Target, a PTS EIIB type-1 domain-containing protein from Betaproteobacteria: MSDSFPVLLVAALGGWSNIRSLELVALTRLRVDLNDVSRFDTERLQQAGVLAVMPFANHVYHLVIGPEAPRYMEILS

Starting binder, a 118-residue nanobody: QWQLVESGGGLVQAGGSLRLSCTASGFTFSNYMMGWYRQTAGNEREWVAFISGIGLPLYADSVKGRFTISRDNAKNTVYLQMNSLKPEDTAVYYCAARSRGGVYRDHWGQGTPVTVSS

Predicted complex (target, then binder):
Amino acid sequence: MSDSFPVLLVAALGGWSNIRSLELVALTRLRVDLNDVSRFDTERLQQAGVLAVMPFANHVYHLVIGPEAPRYMEILS
Amino acid sequence: QWQLVESGGGLVQAGGSLRLSCTASGFTFSNYMMGWYRQTAGNEREWVAFISGIGLPLYADSVKGRFTISRDNAKNTVYLQMNSLKPEDTAVYYCAARSRGGVYRDHWGQGTPVTVSS
Repeated sequence: MSDSFPVLLVAALGGWSNIRSLELVALTRLRVDLNDVSRFDTERLQQAGVLAVMPFANHVYHLVIGPEAPRYMEILS
Repeated sequence: QWQLVESGGGLVQAGGSLRLSCTASGFTFSNYMMGWYRQTAGNEREWVAFISGIGLPLYADSVKGRFTISRDNAKNTVYLQMNSLKPEDTAVYYCAARSRGGVYRDHWGQGTPVTVSS
């Protein structure tokens, strides 16, 4: 269990100010909506432990986390 | 009218401690992630700590182990206990409320200055 994952995730997404919304999806994913996609760093997300990054329209991404996603959502909300 | 009012800032020697408080009104406190940012002149606000509505804390690496965030939902108050203070901790500290769910909207207090002398 990585205690640093929530901090690393927020940093890789460009910081708290870059996160417009954050939601739990399908019990294993976090849906993020970003203000500025140029502050988003896919490599840092994967290094932090994100298993896959799924791009969607309008600055939205699904981050595949796995079974700990609900716990991380609780920490981050 | 919702409001965030910080208190507890001041001058302290390095190695010392301070406890900041932020009292909120005008919104359902338990529905918000509460936290602290800090800012030095000419720089962007730097995130320090957040605590979720159910009391789960999260810290920036620069303060982890030295600062403790807590909340008292009955008093609509969030606290930041700052121990082992360093001159680098000198800043204006802002209480922040971030809505839970939907589009995040940040609310800010007026700030409380903290000076850590060496």

The site on the target combines helical residues (P6, V7, W16, R71, E74, I75 and L76), a stretch of strand (R20, S21 and L22) and the loop residues I19 and S77. In the starting design, binder residues M33, W47, F50, L58 and R98 gather around target W16. CDR2 also meets target E74, I75 and S77, while CDR3 lies along the strand. Numbering is sequential along each chain and follows no antibody scheme.

All structures and outcomes come from computational prediction, and none has been checked by experiment. Each round applies mutations to the template, the best binder so far, which is initially the starting design.

Round 1 introduces L58Y and G102W, and the variant ranks far worse. In the template, L58 of CDR2 rests against a hydrophobic patch formed by target P6, V7, W16 and I75, while G102 of CDR3 only grazes target R20 and S21. The variant cannot be placed reliably on the target, so its contacts are unknown. Either aromatic ring may be too bulky for its position, and neither is kept.

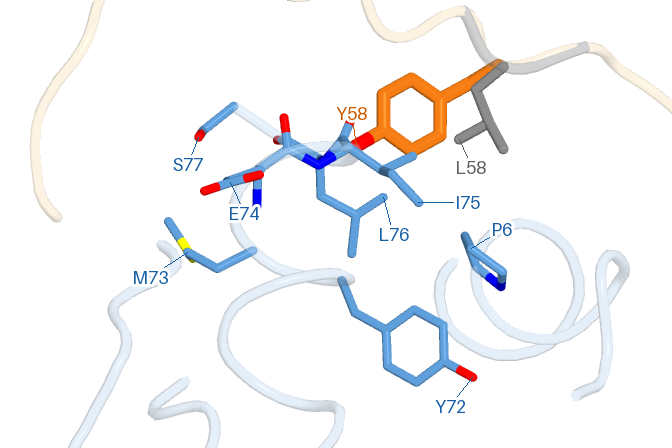
L58Y overlaid on the template's pose near target P6 and Y72 to S77, with the old side chain in gray, the new one in orange and target residues in blue. These views use one predicted model apiece and draw its polar contacts as dashes; the text follows the consensus of the predictions, so the two can differ.

In round 2, Y59D with R100K gives a poorer predicted binder, and the template stands. Binder Y59 has only marginal contact with target V7, and binder R100 leans on target S77. The variant's pose is uncertain. Lysine keeps the positive charge but loses the broad guanidinium group, while aspartate removes a ring that may support CDR2; either could contribute.

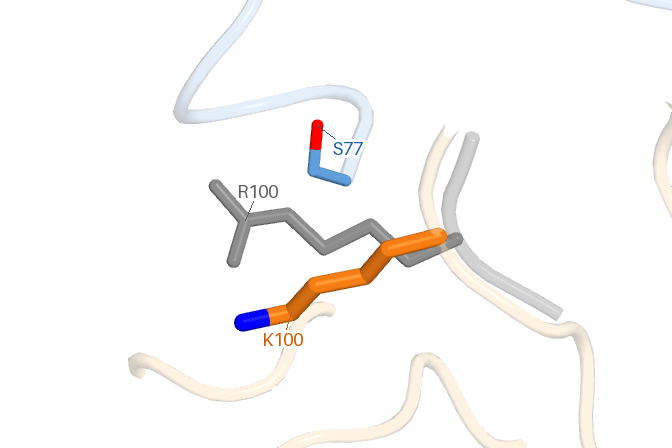
R100K beside target S77.

Round 3 combines G53I with Y104M and ranks better. Position 53 in CDR2 keeps its backbone hydrogen bond to target S77, and the isoleucine adds packing against that residue. In CDR3, methionine preserves the backbone hydrogen bond to target R20 and the contacts with S21 and L22, but gives up the tyrosine's packing against I19 and R20. Binder S52 also gains contact with target I75. A closer fit of CDR2 may explain the gain, although the two mutations cannot be separated. Both enter the template.

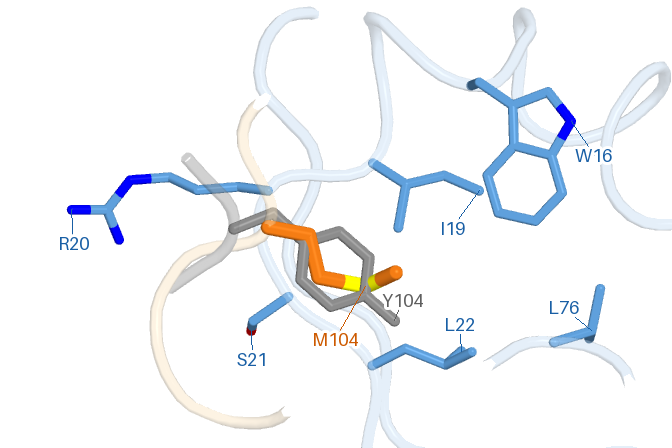
Y104M among target W16, I19 to L22 and L76.

The round 4 pair, I54S and G102P, is predicted to diminish binding sharply and is dropped. Binder I54 lies against target E74 in the template, and G102 sits at the margin of the target strand. No dependable pose emerges for the variant. Serine offers less packing surface, and proline restricts a backbone that glycine leaves flexible, which might reshape CDR3.

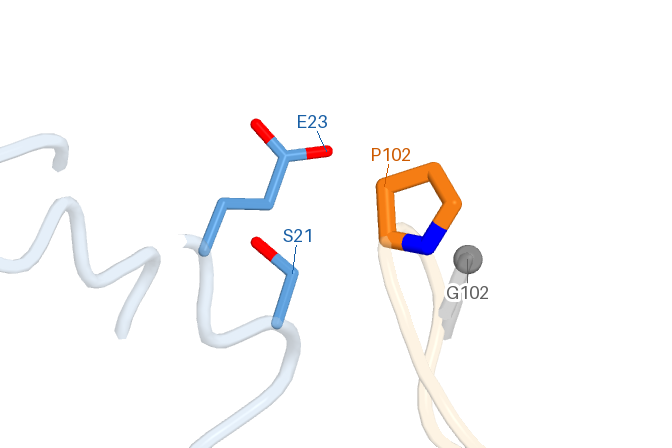
G102P near target S21 and E23.

Round 5 tests M33K and I53N, which together rank far worse. M33 of CDR1 normally reaches target W16, L76 and S77, and binder I53 also meets S77. With the variant's placement unresolved, a plausible explanation is that lysine brings a charge into largely nonpolar surroundings while asparagine weakens the neighboring packing. The template is unchanged.

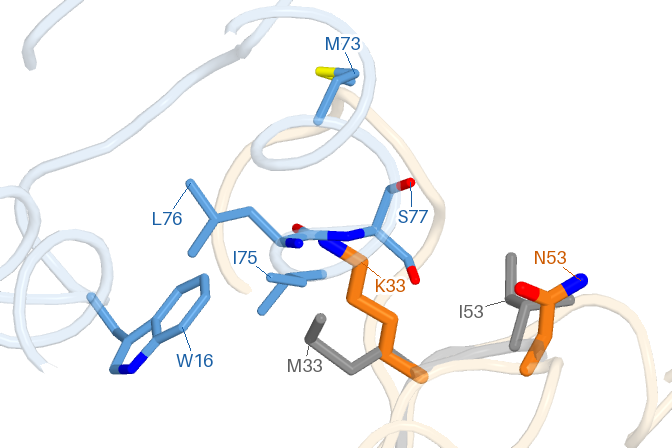
M33K and I53N overlaid on the template's pose, with target W16, M73 and I75 to S77.

S52E and G102T, in round 6, are predicted to be very harmful and are not retained. The small binder S52 sits against target I75, and G102 skims R20 and S21. The new contacts cannot be assigned. Glutamate may be too long and too acidic for a position near target I75 and E74, and the branched threonine may strain CDR3.

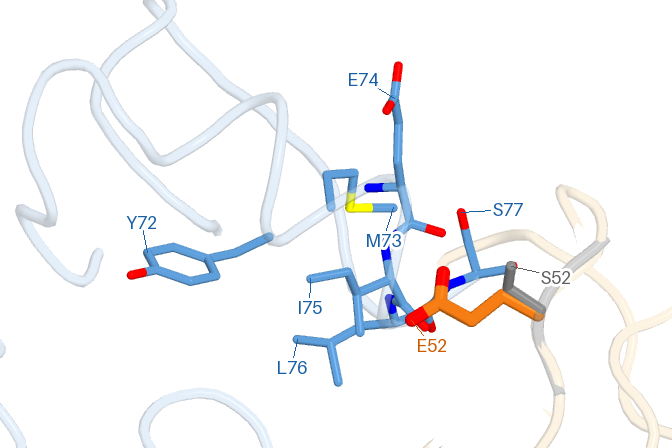
S52E superimposed on the template's pose beside target Y72 to S77.

Round 7 pairs M33L with M104R and yields a much poorer predicted binder, so both methionines stay. Binder M33 contacts target W16, L76 and S77, and M104 lies over target S21 and L22. The variant has no trustworthy pose. Leucine is hydrophobic but shorter and less adaptable than methionine, while arginine would add positive charge near target R20. Either mismatch could account for the loss.

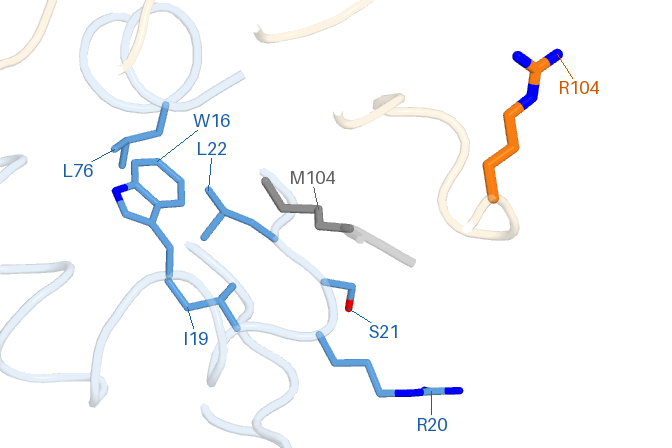
M104R overlaid on the template's pose, with target W16, I19 to L22 and L76.

In round 8, G102P and M104G rank far worse and are set aside. Glycine at 104 removes the side chain that covers target S21 and L22. It could in principle keep the backbone hydrogen bond to target R20, but the prediction is too uncertain to show this. Stiffening one CDR3 position while loosening another may disturb the loop's alignment with the strand.

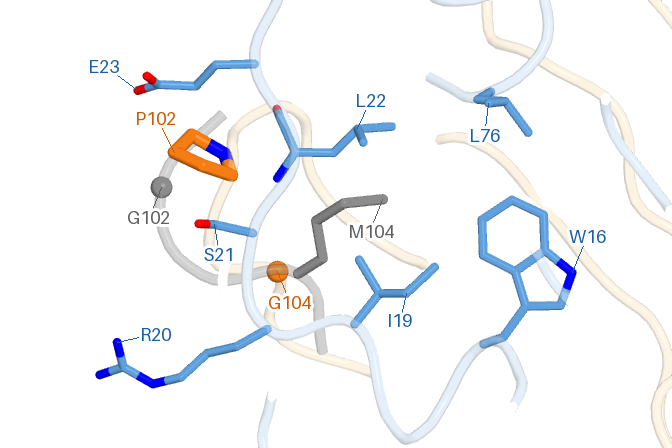
M104G and G102P superimposed on the template's pose, with target W16, I19 to E23 and L76.

Round 9 makes two CDR2 mutations, I54S and L56I, and is predicted to boost binding. S54 stays in contact with target E74 and adds a hydrogen bond to it, a natural pairing for a hydroxyl and an acidic residue. I56 touches both target E74 and I75, where the template's leucine reaches only I75. Both mutations are carried forward. Since I54S is accommodated here, G102P becomes the likelier cause of the loss in round 4.

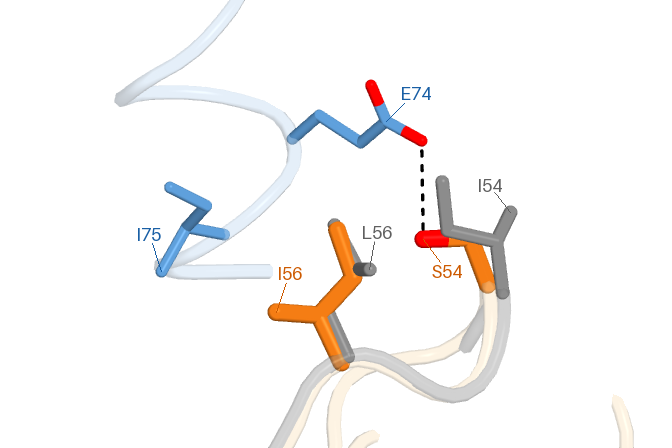
L56I and I54S beside target E74 and I75.

With I56F and R100Q, round 10 produces a better predicted binder, which becomes the template. F56 keeps the contact with target I75 and loses the one with E74, while Q100 rests against target S77 as arginine did. Binder L58 also regains the contact with target W16 seen in the starting design. The phenyl ring may suit the nonpolar I75, and a neutral amide appears sufficient beside S77, but neither mutation can be credited alone.

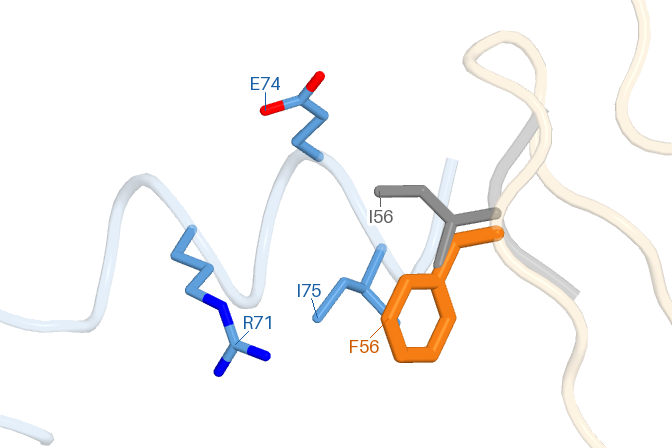
I56F near target R71, E74 and I75.

Round 11 applies G102P and M104Y, and the result ranks far worse. P102 forms a backbone hydrogen bond with target L22 and touches E23, far more engagement than glycine offers. Y104 keeps the methionine's contacts and adds target I19. Elsewhere, however, binder M33 loses target W16 and L76, and binder W47 loses V7. A closer grip on the strand may thus come at the expense of the hydrophobic center. The template is retained.

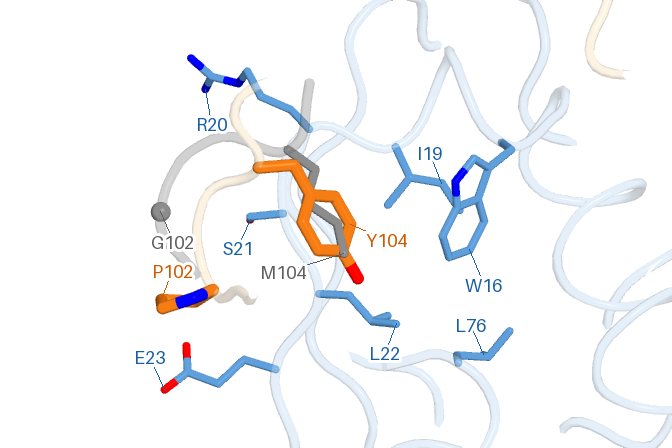
M104Y and G102P with target W16, I19 to E23 and L76.

Round 12 restores two starting residues through Q100R and M104Y, and is predicted to diminish binding. R100 makes only glancing contact with target S77. Y104 keeps the backbone hydrogen bond and packing with target R20 and reaches I19, but leaves S21 and L22, while binder V103 loses R20. Thinner coverage of the strand may explain the decline, and neither mutation is kept. The loss is milder than in round 11, which shares M104Y, again casting suspicion on proline at 102.

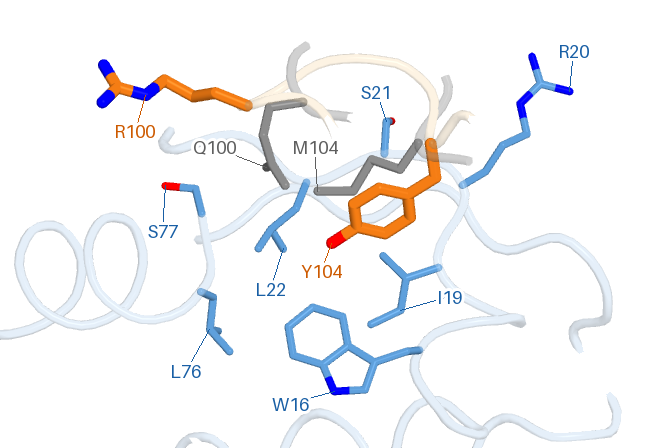
M104Y and Q100R with target W16, I19 to L22, L76 and S77.

In round 13, R98E and G102D are predicted to be strongly harmful, leaving the template as it is. There, R98 of CDR3 lies against target W16 and hydrogen bonds to the backbone of W16 and I19. The variant's binding mode is undetermined, but a glutamate carboxylate cannot replace arginine as a donor to backbone carbonyls. Losing the flexible glycine near target R20 and S21 may add to the cost.

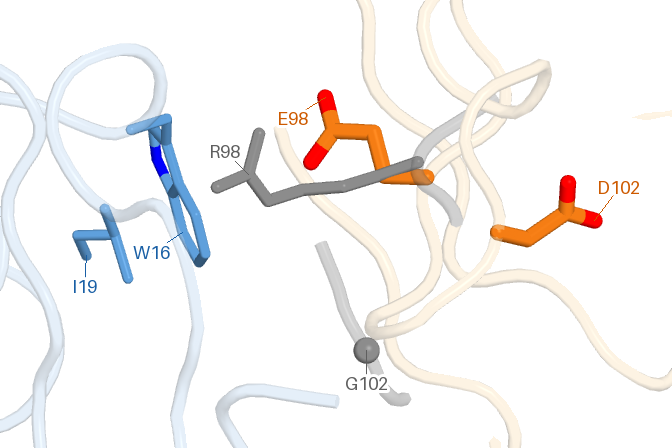
R98E and G102D overlaid on the template's pose, with target W16 and I19.

Round 14 places two histidines in CDR2, F50H and S52H, and ranks far worse. In the template, F50 meets target W16 and S52 meets I75; the variant cannot be positioned with confidence. Histidine is more polar than phenylalanine and much larger than serine, so it may weaken the first contact and crowd the second. Both mutations are discarded.

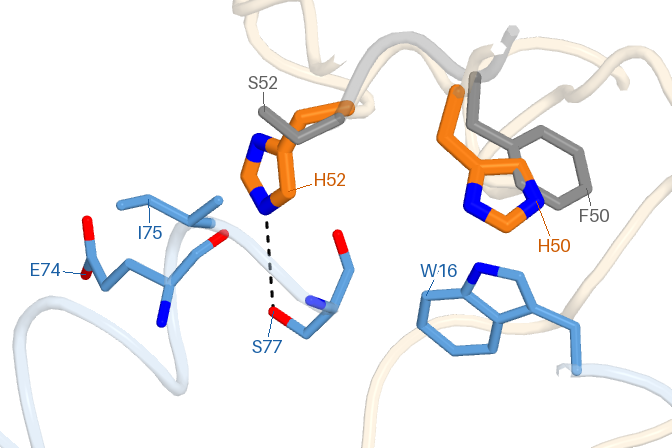
S52H and F50H near target W16, E74, I75 and S77.

I53H and S54D, in round 15, make a far poorer predicted binder and are not adopted. They replace the binder residues that hydrogen bond to target S77 and E74, respectively. No reliable geometry is available, but aspartate would put a negative charge beside E74 in place of a hydroxyl, and histidine may fit against S77 less well than isoleucine.

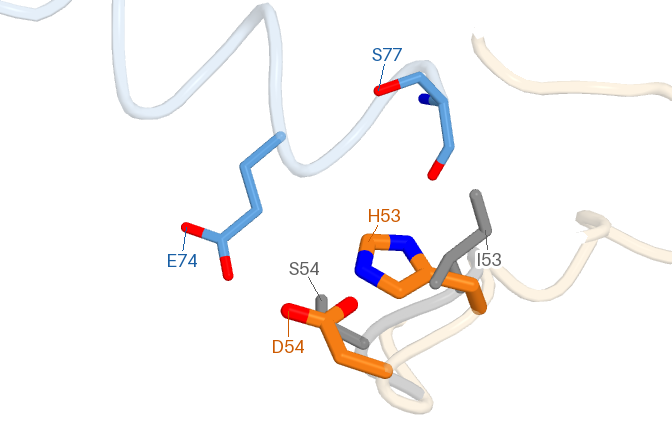
S54D and I53H superimposed on the template's pose beside target E74 and S77.

Round 16 combines M33E with S54Y and is predicted to diminish binding greatly, so the template holds. The new contacts are unclear. Glutamate would carry a charge to where binder M33 meets target W16 and L76, and tyrosine may be too long to reproduce the serine's hydrogen bond to target E74.

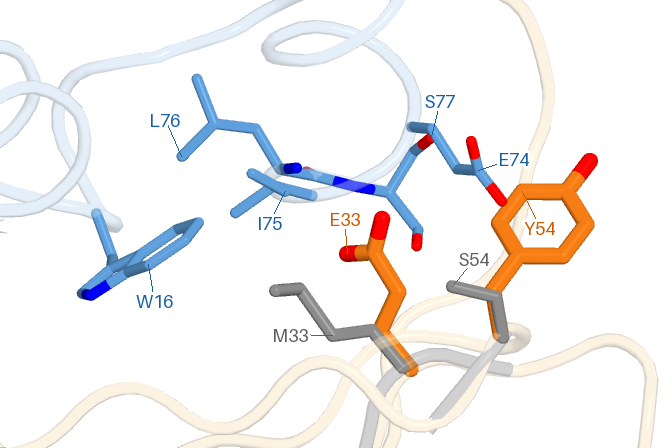
M33E and S54Y overlaid on the template's pose, with target W16 and E74 to S77.

In round 17, M33I and V103Y rank far worse and are left out. Binder M33 bridges target W16, L76 and S77, and V103 rests against target R20; the variant settles into no convincing pose. Isoleucine, like leucine, may lack the reach of methionine, although the bulk of tyrosine at 103 could equally be responsible.

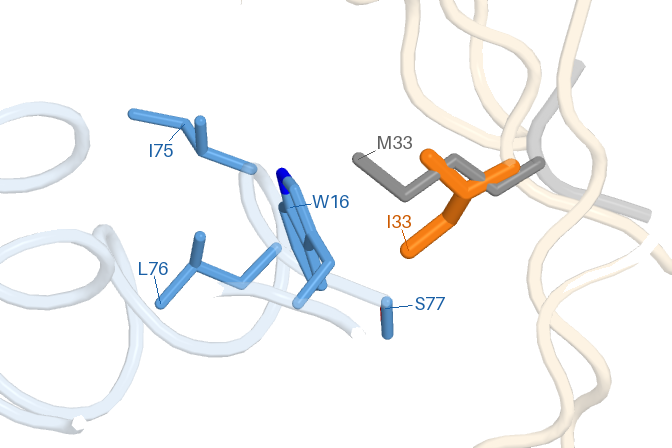
M33I among target W16 and I75 to S77.

The best design overall is the round 10 template, which carries G53I, I54S, L56F, R100Q and Y104M. It ranks far better than the starting design, and its predicted interface is of moderate confidence.

Final binder: QWQLVESGGGLVQAGGSLRLSCTASGFTFSNYMMGWYRQTAGNEREWVAFISISGFPLYADSVKGRFTISRDNAKNTVYLQMNSLKPEDTAVYYCAARSQGGVMRDHWGQGTPVTVSS

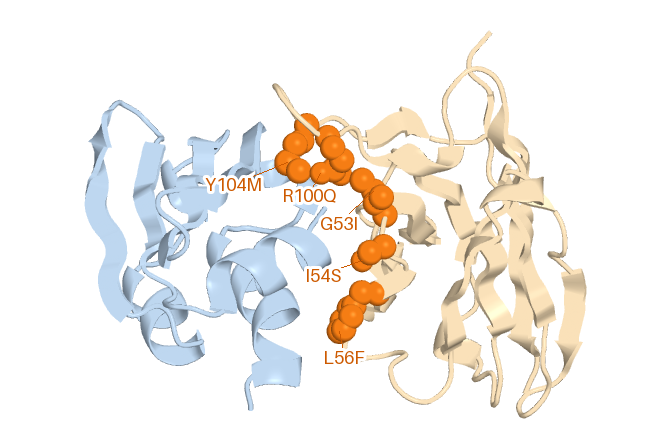
The whole final complex, with the target in pale blue, the binder in pale orange and the side chains that differ from the start as orange spheres.

The predictions favor a binder that surrounds target W16 and the nearby P6, V7, I75 and L76 with nonpolar side chains: a flexible methionine at 33, aromatic rings at 47 and 50, and leucine at 58. Binder R98 adds hydrogen bonds to the target backbone beside this cluster. In CDR2, the preferred combination is a small serine at 52 and a phenylalanine at 56 against target I75, isoleucine at 53 against S77, and a short hydrogen bond donor at 54 facing E74. CDR3 fares best with glutamine at 100, glycine at 102, valine at 103 and methionine at 104, whose backbone pairs with target R20 while its side chain covers the strand.

The predictions disfavor charged or branched replacements at binder position 33, acidic residues at 52, 54 or 98, more polar rings at 50 or 58, and arginine or glycine at 104. Every variant that replaces G102 ranks far worse, although that glycine has little contact with the target. Because all mutations are tested in pairs, these preferences for single positions remain inferences, best supported for keeping M33 and G102.